Substitutions in a minibinder against an OsmC family protein from Serratia

The site on this target, an OsmC family protein from Serratia, posed two chemical problems. An exposed strand edge offered backbone groups in need of hydrogen-bond partners, while the helical surface beside it mixed small residues, nonpolar side chains and charges. A binder had to pair with the first while fitting against the second. All structures and outcomes here were computed rather than measured, with binding predicted from a model of the interface.

Target sequence: MHGPGRGTIPDELLVSAAGSCFLMSLTYILQNTDIEVIKVQINSVGKFEVSDTGIRFRELEHVADITLEKPLDNQNEAIADIIEKADERCMVSHTLPPTVKTSVIPRILIHGK

Starting binder, 78 residues: QREVQFNATVDNPRELAPAPDPDDPEPGVFRLTVRITEAPDGSLQIEMRKEFTPANGDPPYVTLPMTATATRTDDDDQ

In the starting model, the binder's first strand ran along the target's edge, with backbone hydrogen bonds to Val40, Ile42, Ser44, Gly46 and Phe48. Its third and fourth strands faced the helical surface, and a loop reached the target's Tyr28 and Gln31. Each mutant was made from, and compared with, the best design so far, called the reference.

The first mutant carried proline in place of Asn12, a binder loop residue whose backbone hydrogen-bonded to the target's Ile38. This yielded a looser predicted binder, and the model could not place it reliably. Proline has no amide hydrogen and restricts the backbone, which may have disturbed the end of the strand pairing.

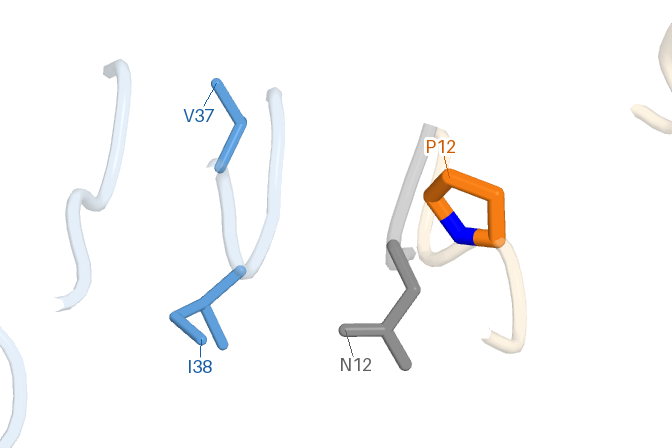
Proline in place of Asn12 near the target's Val37 and Ile38, with the old side chain gray, the new one orange and target residues blue. Dashes in these pictures mark polar contacts in a single prediction; the description keeps to bonds found in a majority of the models.

Glutamine was tried in place of Phe6, a first-strand residue that lay against the target's Ser16, Gly19, Ser20, Ile42 and Ser44. This substitution was expected to make binding weaker. No dependable pose emerged. Such small target residues probably left room for a broad ring that a flexible, polar chain could not replace.

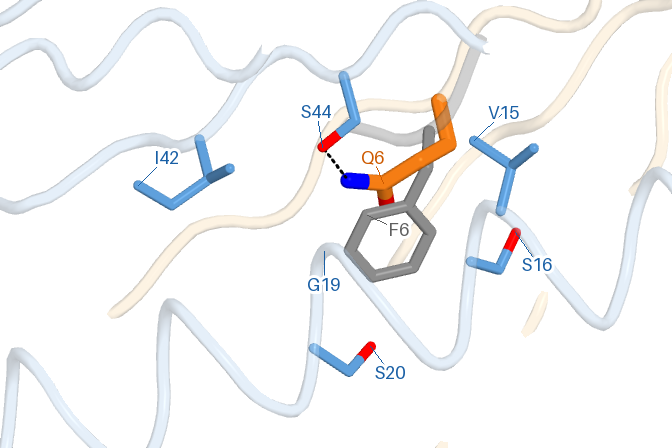
Glutamine in place of Phe6, with the target's Ser16, Gly19, Ser20 and Ile42.

Arginine was introduced in place of Leu64, which rested on the target's Met24 and Thr27 from the fourth strand. Owing to this change, the modelled complex weakened. Its arrangement was uncertain, but a charge was plausibly unwelcome on this largely nonpolar patch.

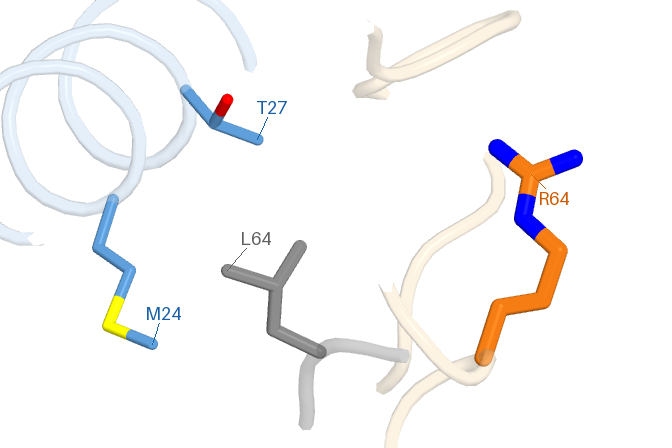
Arginine in place of Leu64, overlaid on the earlier design's pose beside the target's Met24 and Thr27.

Another mutant had phenylalanine in place of Leu64, over the same target residues. In terms of predicted binding, it was a large improvement, and it became the reference. The ring kept Met24 and Thr27 and also reached the target's Leu23. Wider nonpolar coverage apparently outweighed the loss of contacts from binder Ala17 to Gln31 and binder Met48 to Met24.

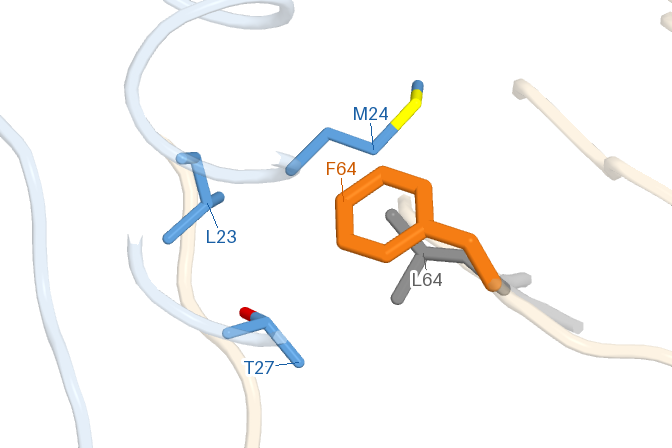
Phenylalanine in place of Leu64, with the target's Leu23, Met24 and Thr27.

Phenylalanine was also put in place of Gln1, the terminal residue, which only grazed the target's Phe48, Glu49 and Val50. The substitution was predicted to be strongly detrimental. The ring settled on Phe48 and Glu49, and binder Lys50 gained contact with the target's Met24, but binder Arg2 stopped resting on Phe48. The ring may have displaced a useful neighbor.

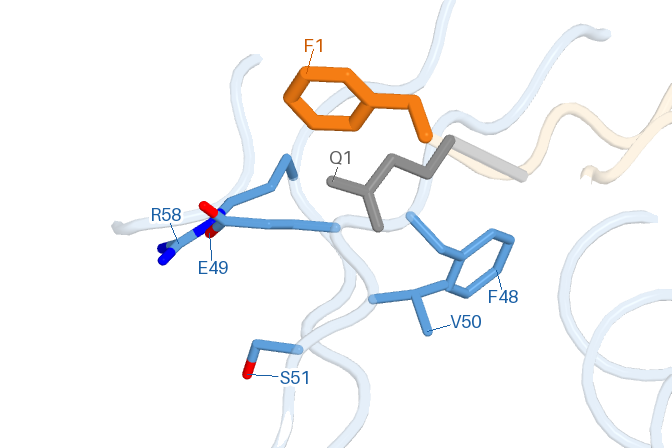
Phenylalanine in place of Gln1, with the target's Phe48, Glu49 and Val50.

Glutamate in place of Phe64 exchanged the ring covering the target's Leu23, Met24 and Thr27 for an acid. This mutant was computed to bind far less tightly than the reference, and its position on the target was unresolved. As with arginine, stripping water from a charge against nonpolar side chains was probably costly.

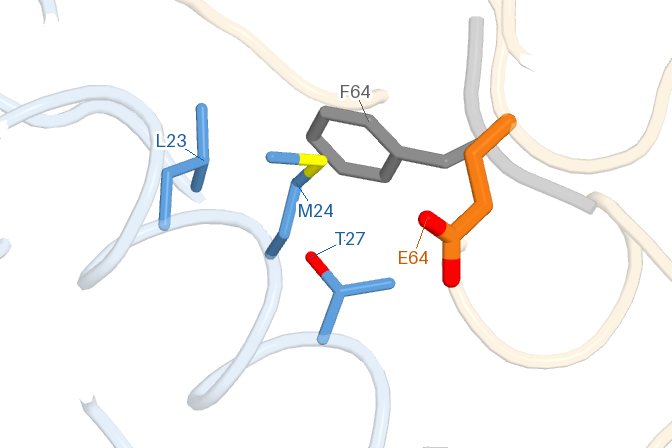
Glutamate in place of Phe64, with the target's Leu23, Met24 and Thr27.

Arginine was placed in the binder's loop instead of Ala17, which had only a glancing contact with the target's Gln31. This yielded a tighter predicted binder and was carried forward. The arginine likewise did little more than brush Gln31, so the contacts did not explain the gain.

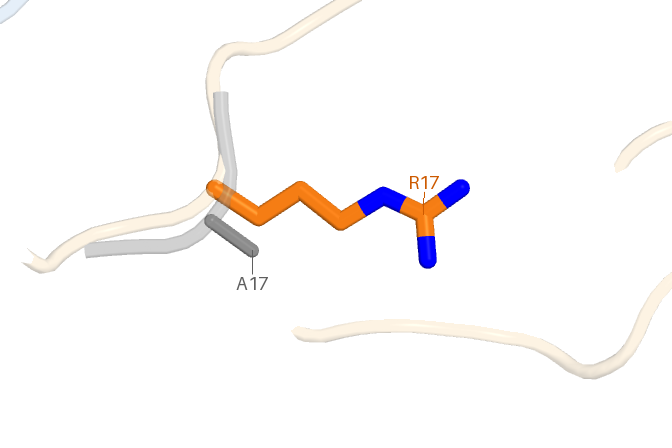
Arginine in place of Ala17, with no target residue near enough to be drawn.

Glycine in place of Asn12 removed the side chain from the residue paired with the target's Ile38. Binding was expected to be weaker. The backbone hydrogen bond survived, so that bond alone was not enough. Taken with proline, this suggested that the loop tolerated neither added rigidity nor added freedom here.

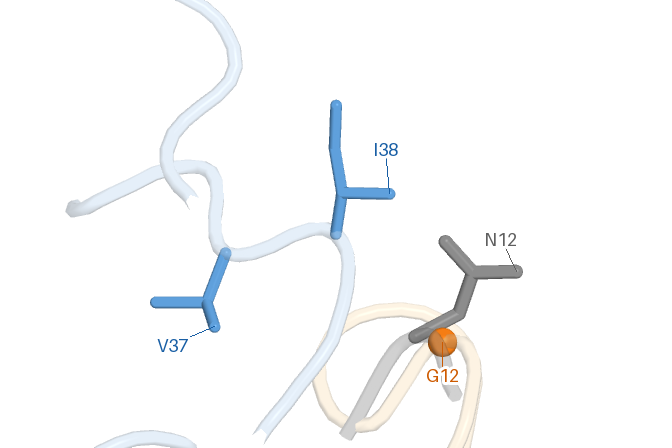
Glycine in place of Asn12, with the target's Val37 and Ile38.

Glycine was next tried in place of Ala8, whose backbone paired with the target's Ile42. With this substitution the modelled complex strengthened, and the mutant became the reference. The pairing persisted, binder Thr9 gained a hydrogen bond to the target's Gln41, and binder Arg14 a salt bridge to Glu69, although binder Pro13 lost its backbone bond to Gln31. Removing the methyl group perhaps let the strand settle more favorably.

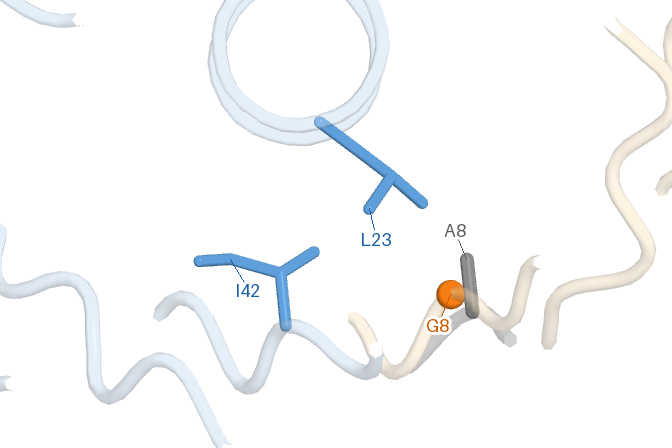
Glycine in place of Ala8, with the target's Leu23 and Ile42.

Further along that strand, glycine was put in place of the binder's Asp11, which lightly touched the target's Ile38 and Lys39. For predicted binding, this was a step backward. Binder Asn12 and Pro13 gained packing contacts, but the salt bridge from Arg14 to the target's Glu69 disappeared. Extra flexibility may have shifted the adjoining loop.

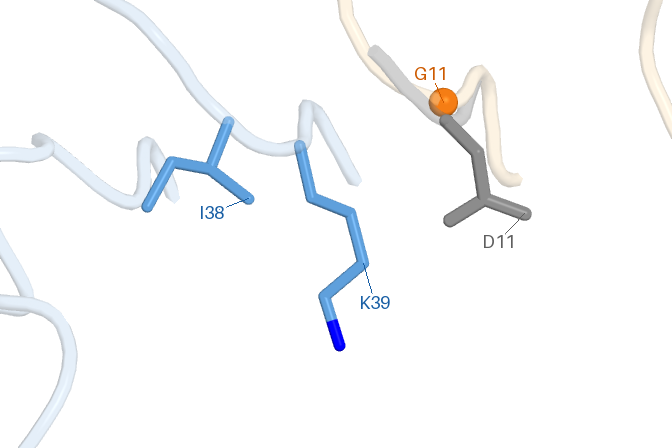
Glycine in place of the binder's Asp11, with the target's Ile38 and Lys39.

Threonine in place of Gln5 shortened a first-strand side chain that lay on the target's Asn43. It was predicted to be neutral and was not retained. Threonine only skimmed Asn43, Ser44 and Val45, suggesting that the glutamine contact contributed little.

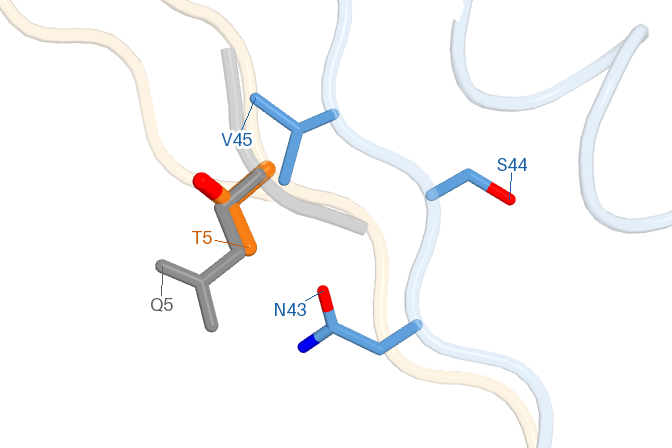
Threonine in place of Gln5, with the target's Asn43, Ser44 and Val45.

On the third strand, serine was introduced in place of Met48, which touched the target's Ser20. The mutant was computed to bind less tightly. Serine made no lasting target contact, and binder Lys50 came away from the target's Met24, while Pro13 regained its bond to Gln31. The side chain was probably too short to reach the helix.

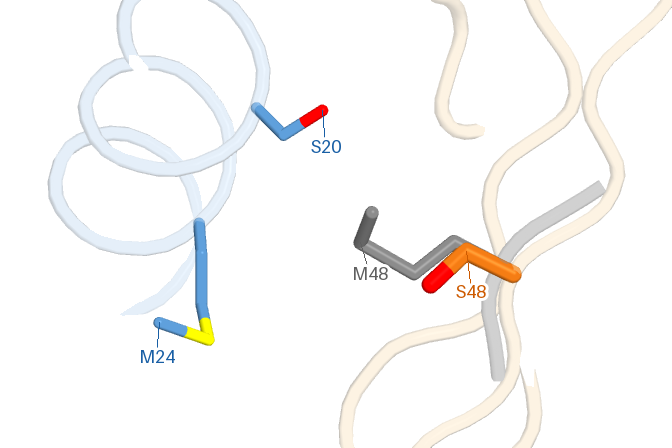
Serine in place of Met48, with the target's Ser20 and Met24.

Threonine was tried in place of Phe6, whose ring then covered the target's Ser16, Gly19, Ser20 and Ser44. This yielded a much looser predicted binder, with no trustworthy pose. Although threonine generally suits strands, it presumably left the ring's space unfilled.

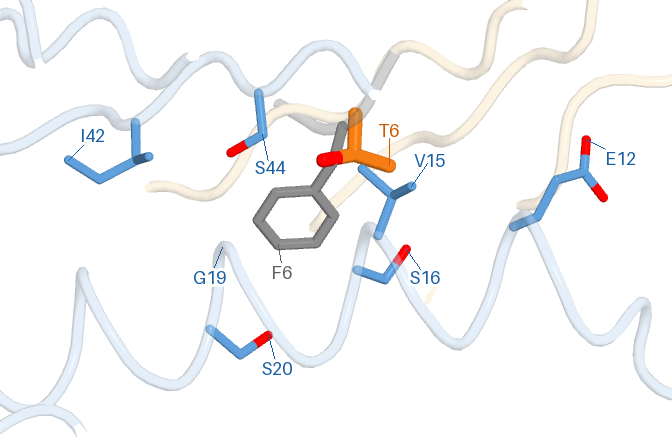
Threonine in place of Phe6, with the target's Ser16, Gly19, Ser20 and Ser44.

Tyrosine in place of Phe6 added a hydroxyl to the ring on that same surface. It was expected to make binding weaker. Tyrosine kept the ring's contacts, touched the target's Ile42 and hydrogen-bonded to Ser20, but binder Met66 lost Ser20 and binder Arg14 lost Glu69. With glutamine and threonine, this implied that the site favored a ring without polar additions.

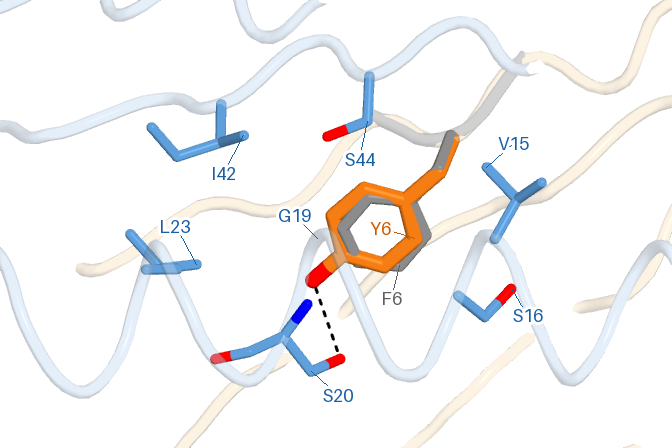
Tyrosine in place of Phe6, with the target's Ser16, Gly19, Ser20 and Ile42.

Leucine in place of Phe64 restored the starting residue where the ring now lay on the target's Leu23 and Met24. Owing to this reversion, the modelled complex weakened greatly. Leucine held only Met24, and the binder's Lys50 and Arg14 lost their contacts with Met24 and Glu69, despite small gains along the loop. This supported the inference that reaching Leu23 mattered.

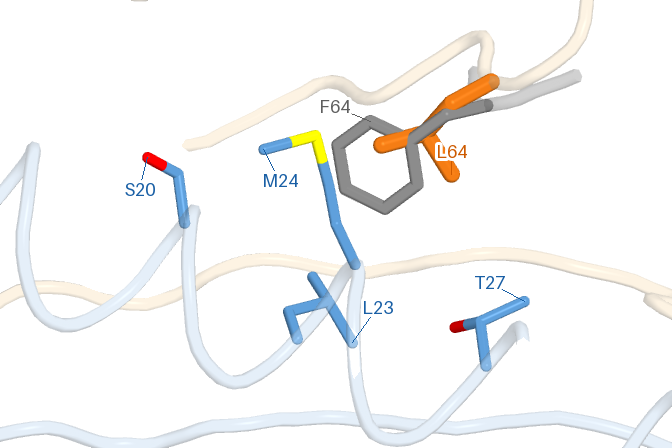
Leucine in place of Phe64, with the target's Ser20, Leu23, Met24 and Thr27.

Arginine in place of Glu3 reversed the charge of a first-strand residue resting on the target's Val45. In predicted binding it was neither a gain nor a loss, and the reference stood. Arginine also rested on Val45, now joined by binder Gln5, so the sign of the charge seemed unimportant.

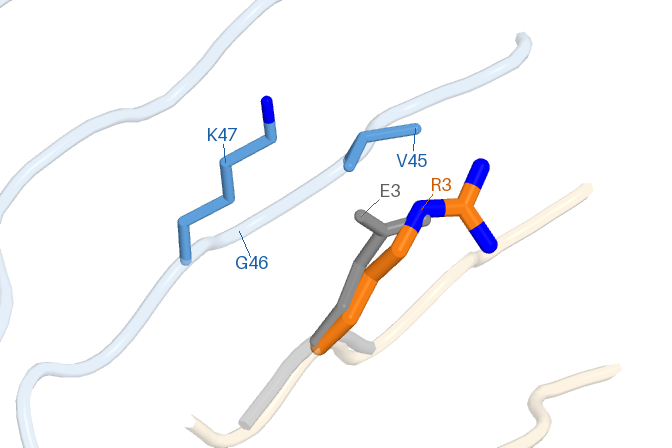
Arginine in place of Glu3, with the target's Val45, Gly46 and Lys47.

Lysine was put in place of Pro13, a loop residue nestled against the target's Val37 and Ile38. This was predicted to be highly detrimental. Lysine found no stable partner, and binder Arg14 lost a salt bridge to the target's Glu36, although binder Asp11 gained contact with Lys39. Proline had likely supplied both nonpolar contact and a fixed loop shape.

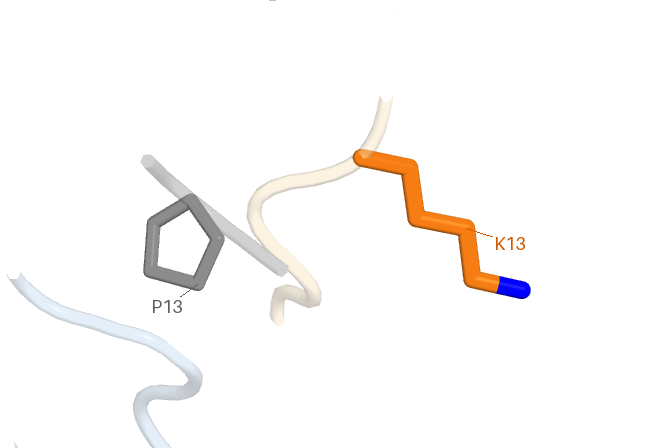
Lysine in place of Pro13, with the old binder overlaid on the new pose and no target residue near enough to be drawn.

Threonine was tried in place of Val4, which sat among the target's Asp11, Glu12, Val15 and Phe48. The mutant was computed to bind less tightly. It kept Glu12, Val15 and the backbone bond to Gly46 but lost Asp11 and Phe48. Since the two side chains are similar in shape, polarity was the likely cause.

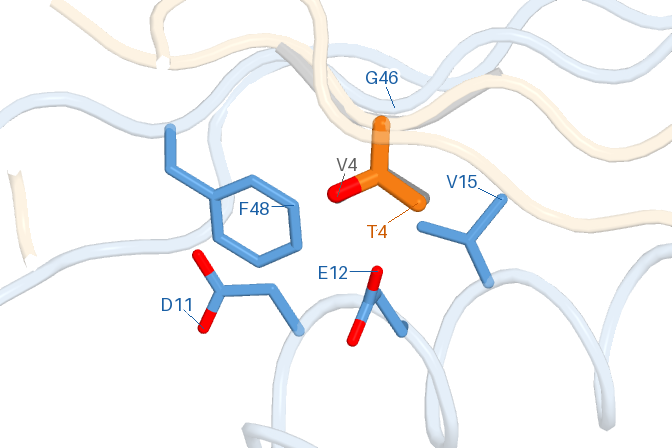
Threonine in place of Val4, with the target's Asp11, Glu12, Val15 and Phe48.

Glutamate in place of Met48 put an acid where methionine had touched the target's Ser20. This yielded a binder predicted to be about equivalent to the reference, and it was not adopted. Glutamate hydrogen-bonded to Ser20. Set beside serine, it suggested that reach mattered more here than nonpolar character.

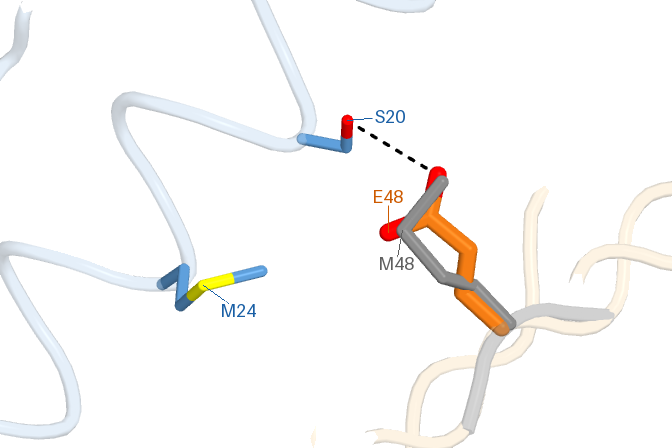
Glutamate in place of Met48, with the target's Ser20 and Met24.

The best design overall thus combined phenylalanine in place of Leu64, arginine in place of Ala17 and glycine in place of Ala8. It was predicted to bind far better than the starting binder, through a confidently modelled interface.

Final binder: QREVQFNGTVDNPRELRPAPDPDDPEPGVFRLTVRITEAPDGSLQIEMRKEFTPANGDPPYVTFPMTATATRTDDDDQ

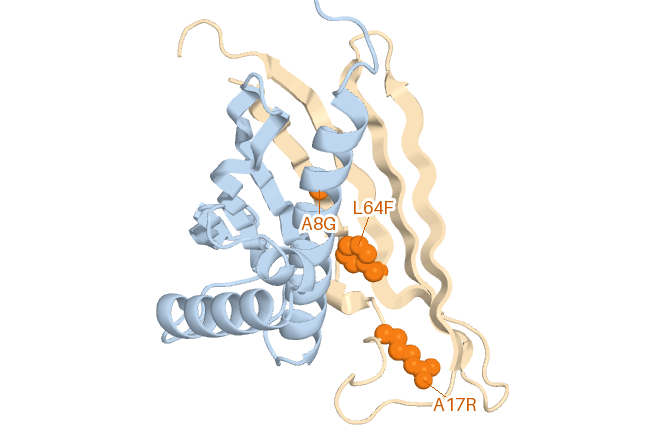
The whole final complex, with the target pale blue, the binder pale orange and side chains that differ from the start as orange spheres.

For this target, the predictions favored a binder strand paired along the edge from Ile38 to Phe48, supported by nonpolar side chains facing the helix. The key binder positions were Phe6 over the target's Gly19 and Ser20, Phe64 over Leu23 and Met24, Val4 beside Val15 and Phe48, and Pro13 against Val37 and Ile38. Binder position 48 appeared to need enough length to reach the target's Ser20, while positions 3 and 5 tolerated the changes tried. Glycine was favored at position 8 and, for unclear reasons, arginine at 17.

The predictions argued against charge or a smaller side chain at binder position 64, polar groups at 4 and 6, lysine at 13, serine at 48, phenylalanine at 1, glycine at 11, and glycine or proline at 12. They also showed that a new contact could accompany weaker computed binding when established contacts were lost elsewhere.